Scientist: The target is a carbamoyltransferase Kae1-like domain-containing protein from Gammaproteobacteria.

Target sequence: MQRVARWRPFPLPGGERAAREPRRSALGLLYAAYGRDLGGEALDLRDGEQRTLLQALDRGVNTPLTGSVGRLFDAVAALLGLCQVMSFEGQAAQALQAAAERAPRQTPYPLELVHDGDGWLIDWRPMLTALLAERAAGRPVARIAARFHATVAAAVVEVAQRLHAGRVVLCGGCFQNRRLLGDTRAVLEDAGIAVWWPVRLPPGDGALACGQAAVVMARPGKTVQGPLAGVDGAN

Starting minibinder: KKISDSKFDKIYYKVMKKFYKKGKKPKKGEIKIFAKFFEFAEKKAEEYDEDDEDEFEEELEKYMKKLLKKR

Colleague: Every structure and outcome here is a computed prediction rather than a measurement.

Scientist: Would the binder mutation K36D likely compromise its hold on the target?

Colleague: Unlikely; the predicted hold stays about the same. Neither side chain makes steady target contact from this spot on helix 2, which may be why reversing the charge matters little. The starting design remains the reference.

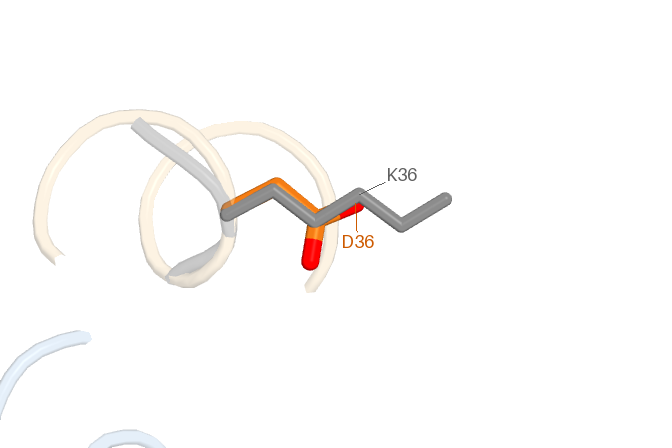
K36D has no target residue close enough to draw; close-ups show old side chains in gray, new ones in orange and target residues in blue. In every panel, a dashed line is a polar contact in that particular model; a bond that most other predictions lack is treated as absent in the text.

Scientist: Is E39K a favourable change for binding?

Colleague: Yes, it is predicted to be favourable and becomes the reference. On helix 2, lysine rests against the target's A137 just as glutamate does, while the binder's A35 gains contact with the target's A136. The helix may sit more snugly, though the contacts don't show why lysine would cause that.

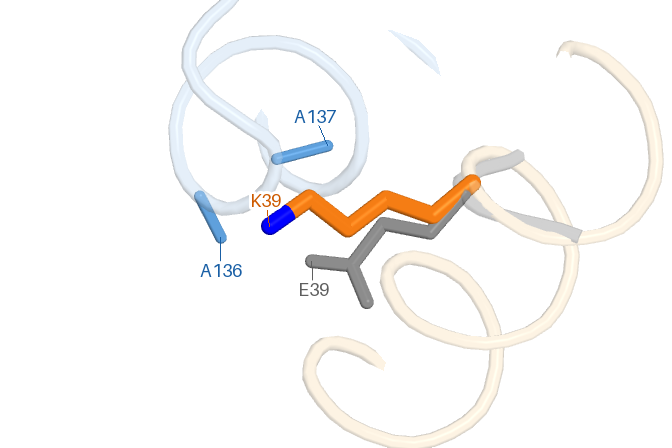
E39K beside the target's A136 and A137.

Scientist: Does binding get worse or better with Y13F and F34L?

Colleague: Most likely neither, so the reference stands. On helix 1, F13 keeps tyrosine's packing against the target's Y109, P110 and R147 but, lacking the hydroxyl, loses the hydrogen bonds to E134 and R147. On helix 2, the smaller L34 only grazes the target's T129, where phenylalanine sits firmly. The ring at 13 may matter more than its hydroxyl.

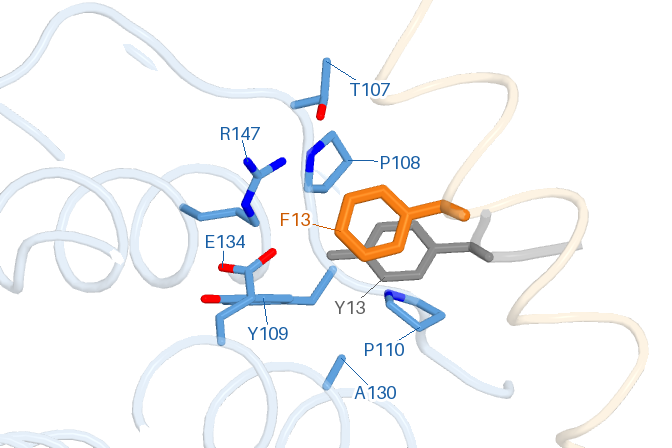
Y13F with target residues including Y109, P110, E134 and R147.

Scientist: Does a variant with D5F and I31V retain, exceed or fall short of the reference's binding?

Colleague: It is predicted to fall far short, with no reliable placement on the target. In the reference, D5 on helix 1 brushes the target's R143, and I31 on helix 2 nestles against its Y34, G39, E41 and L132. Removing an acid near an arginine could hurt, as could shortening a packed side chain; this round cannot separate them.

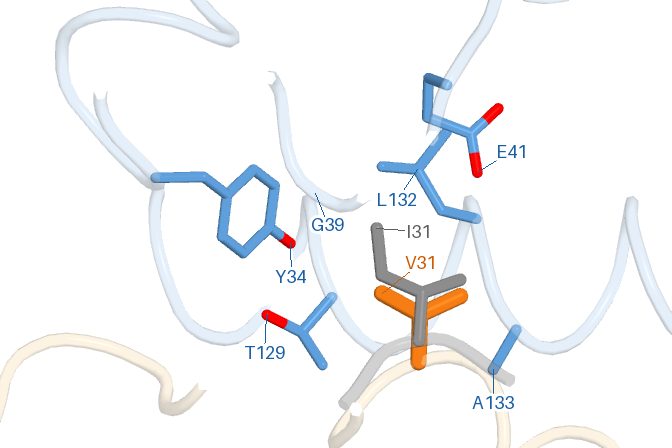
I31V with the target's Y34, G39, E41 and L132.

Scientist: Which direction does binding move with K25R and A35K?

Colleague: Sharply downward in the prediction, and the binder's position becomes uncertain. The reference's loop residue K25 only skims the target around Y34, whereas its A35 lies against the target's A133, A136 and A137. Alanine facing alanines suggests little room for lysine, although K25R may contribute.

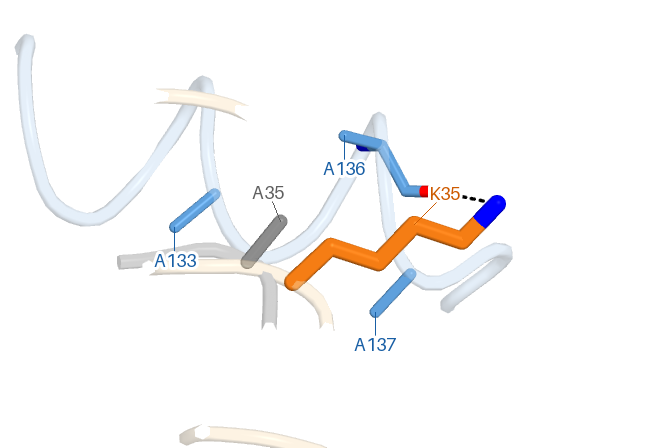
A35K with the target's A133, A136 and A137.

Scientist: Would G23Y with F38R likely weaken the hold?

Colleague: Yes, a weaker hold is predicted. In the binder's loop, G23 grazes the target's R125, while tyrosine finds no lasting contact. On helix 2, F38 lies against the target's E134, A137 and R139. Arginine there forms a salt bridge with E134 but brings positive charge near R139 and R147. Repulsion and lost ring packing may outweigh the bridge, or the loop may miss glycine's flexibility.

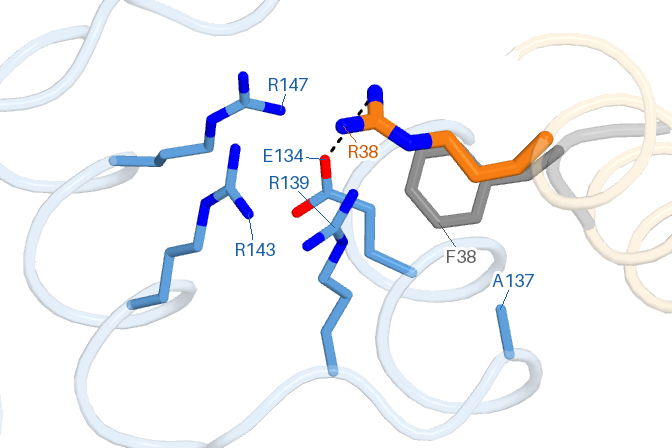
F38R with the target's E134, A137, R139 and R147.

Scientist: Are Y13T and A35F favourable together?

Colleague: No, they are predicted to be very unfavourable, leaving no dependable bound arrangement. Threonine removes the ring that lies against the target's Y109, P110 and R147, and phenylalanine adds bulk opposite its alanine patch. Either could be responsible, though both variants enlarging the binder's A35 fare badly.

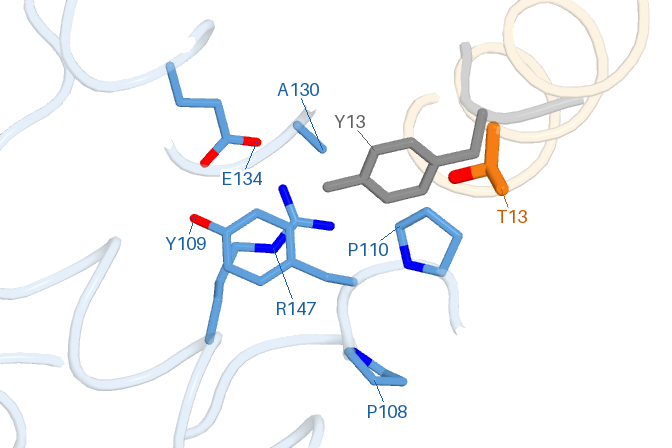
Y13T, laid onto the earlier design's pose, with the target's Y109, P110, E134 and R147.

Scientist: Is binding better or worse with K17F and K39M?

Colleague: Worse, most likely. On helix 1, F17 keeps lysine's contact with the target's P110 and also reaches P126. M39 rests on the target's A137, as K39 does. These contacts don't explain the decline, and the reference is unchanged.

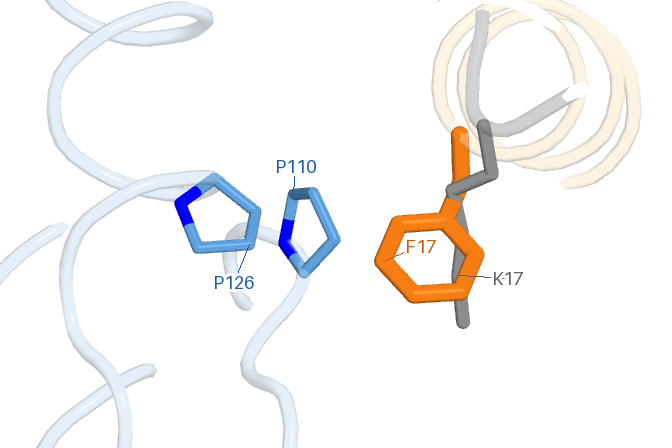
K17F with the target's P110 and P126.

Scientist: Do D9N and F34Y retain, exceed or fall short of the reference's binding?

Colleague: They fall far short in the prediction, with no trustworthy docked structure. The reference's D9, on helix 1, hydrogen-bonds to the target's T107 and forms a salt bridge with R147, which neutral asparagine cannot make. Tyrosine adds a hydroxyl where the binder's F34 meets the target's T129. The lost charge is a plausible cause, but it isn't isolated.

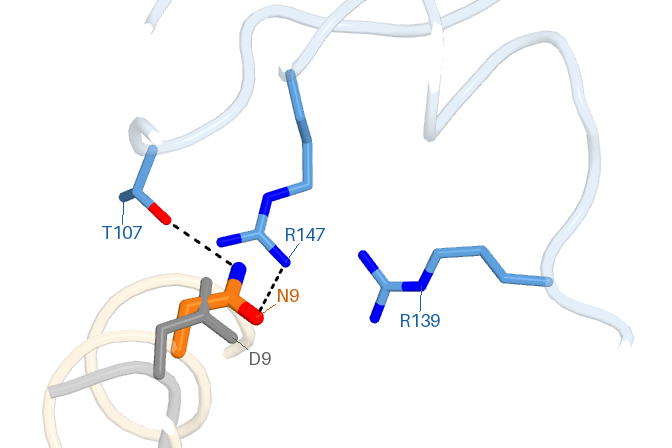
D9N with the target's T107, R139 and R147.

Scientist: Which way does binding move with K17F alone?

Colleague: Nowhere; predicted binding stays about flat, so K17 is kept. The ring reaches the target's E112 and P126 as well as P110, with no evident benefit. That points to K39M, alone or in combination, as the cause of the earlier decline.

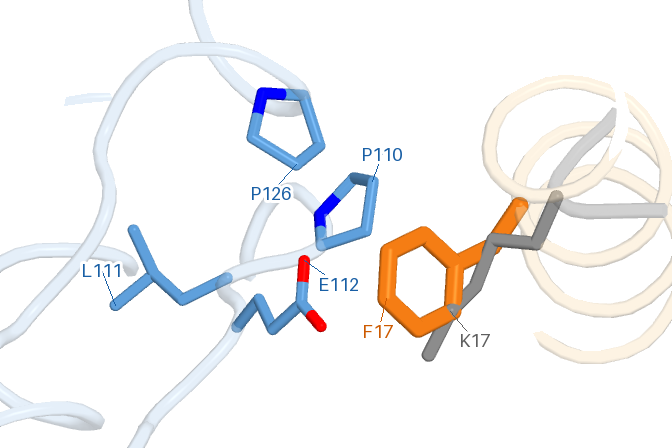
K17F with the target's P110, L111, E112 and P126.

Scientist: Would D9E with F34L likely compromise the hold?

Colleague: Yes, it probably loosens. E9 keeps the hydrogen bond to the target's T107 and the salt bridge with R147, while L34 again only brushes T129. The binder's I31 also loses touch with the target's G39. Since F34L is tolerated alongside Y13F, glutamate's extra length is a suspect, though an unproven one.

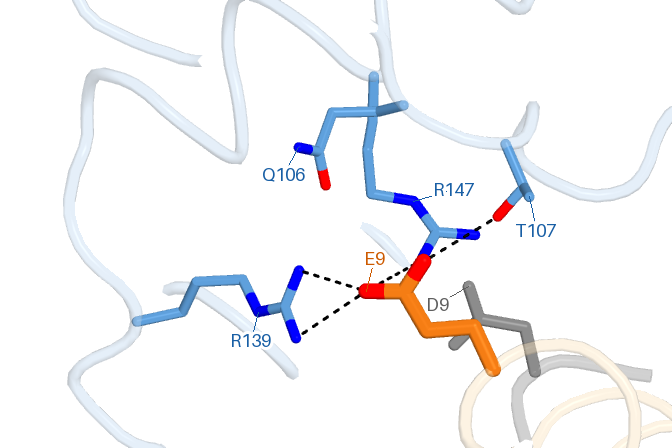
D9E with the target's Q106, T107, R139 and R147.

Scientist: Is the pair M16N and Y20I favourable?

Colleague: Yes, according to the prediction, and it becomes the reference. On helix 1, N16 gives up methionine's contact with the target's A130 and just grazes P110. In the loop, I20 sits against both P110 and P126, where tyrosine meets only P126.

The binder's D5 gains a salt bridge with the target's R143, and D9 gains bridges with R139 and R143. Lost are the binder-to-target links from D9 to T107, Y13's hydroxyl to R147, and E42 to R139. The smaller side chains may let helix 1 settle toward the arginines, but neither mutation can be credited alone.

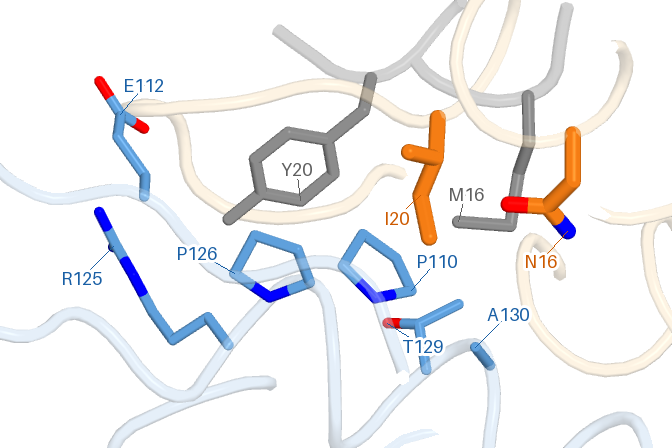
Y20I and M16N with target residues including P110, P126 and A130.

Scientist: Does binding get worse or better with F8E and Y13W?

Colleague: Worse, most likely. On helix 1, F8 brushes the target's R139, while E8 has no steady partner. W13 covers the same target residues as tyrosine but loses the hydrogen bond to E134. Salt bridges from the binder's D5 to R143 and D9 to R139 also disappear. The larger ring may displace the helix, or the added acid may disturb it.

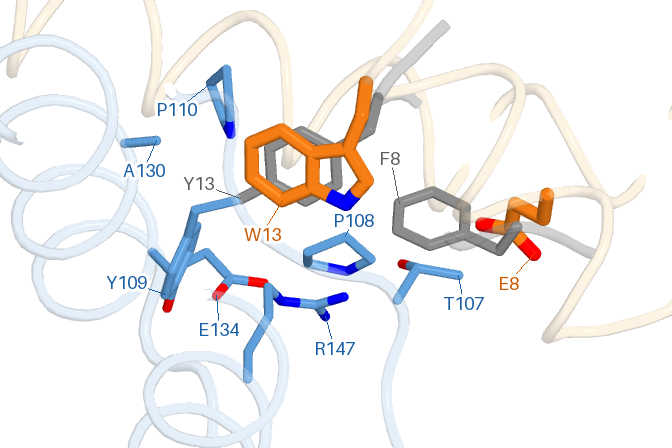
Y13W and F8E with target residues including Y109, P110, E134 and R147.

Scientist: Does the I31V and I33L variant retain, exceed or fall short of the reference's binding?

Colleague: It is predicted to exceed it, and both mutations are carried forward. V31 keeps the hydrophobic contacts with the target's Y34 and L132 while dropping G39 and E41. Position 33, also on helix 2, has no steady target contact either way, though leucine generally suits helices better. The contacts don't explain the gain. Valine's acceptability here casts suspicion on D5F in the earlier pairing, although the reference has since changed.

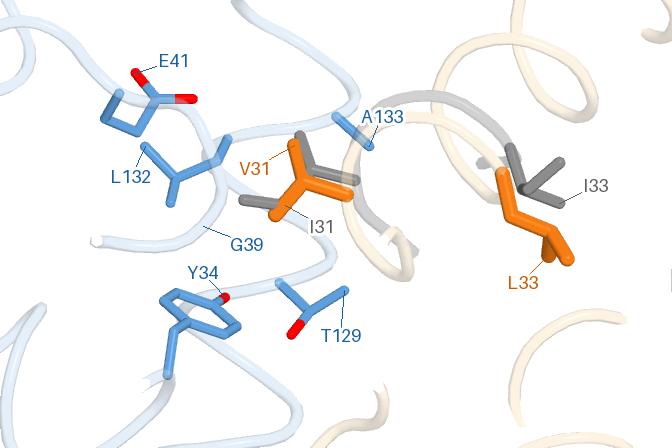
I31V and I33L with target residues including Y34, G39, E41 and L132.

Scientist: Which direction does binding move with N16L and E30I?

Colleague: Downward, by the prediction. L16 restores contact with the target's A130. On helix 2, I30 trades glutamate's contact with the target's T129 for Y34 and G39, with a backbone hydrogen bond to G39. The binder's D5 and D9 lose their bridges to R143, and D9 its bridge to R139, while the older hydrogen bonds to T107 and R147 return. A larger hydrophobic residue at 16 may undo the shift of helix 1, though E30I could share responsibility.

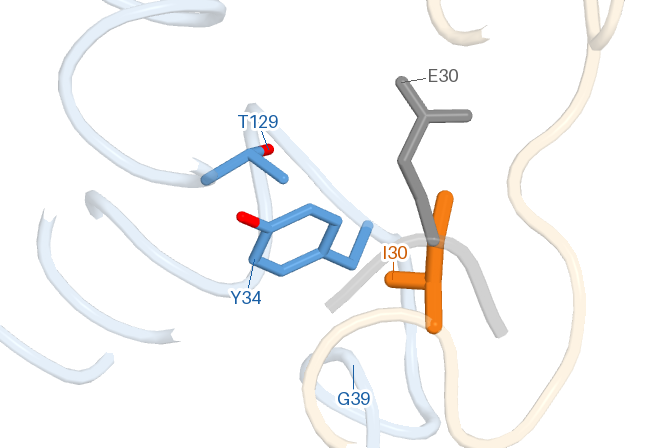
E30I with the target's Y34, G39 and T129.

Scientist: Which design is best overall?

Colleague: The one carrying M16N, Y20I, I31V, I33L and E39K. It is predicted to bind far better than the start, with a confidently modelled interface.

Final sequence: KKISDSKFDKIYYKVNKKFIKKGKKPKKGEVKLFAKFFKFAEKKAEEYDEDDEDEFEEELEKYMKKLLKKR

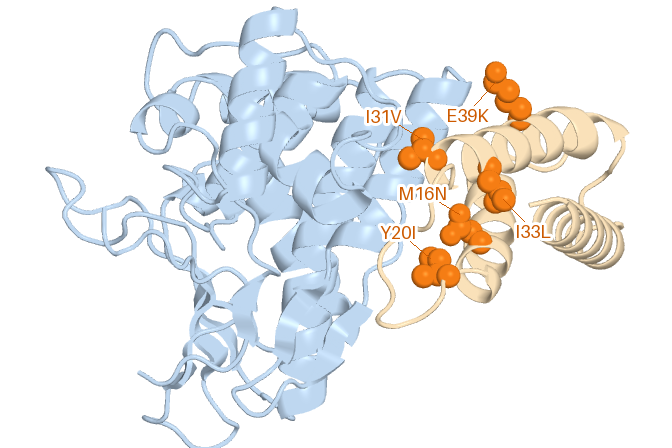
The final complex, with the target pale blue, the binder pale orange and side chains that differ from the start as orange spheres.

Scientist: What does this target want from a binder?

Colleague: On helix 1, the predictions favour aspartates at 5 and 9, facing the target's cluster of R139, R143 and R147, and a tyrosine-sized ring at 13 against its Y109 and P110. They favour asparagine at 16 paired with isoleucine at 20, the latter against the target's P110 and P126. In the loop, the binder's G23 makes a backbone hydrogen bond to the target's E112, and its P26 rests on the target's Y34 and R125.

On helix 2, they favour valine at 31 against the target's Y34 and L132, accompanied by leucine at 33. Phenylalanines at 34 and 38 cover the target's T129 and its E134, A137 and R139, respectively, while alanine at 35 and lysine at 39 meet its alanine patch.

They disfavour bulk at 35, positive charge at 38 and loss of the acids or the ring on helix 1, though each warning rests on paired mutations. Extra contacts alone do not reliably improve predicted binding.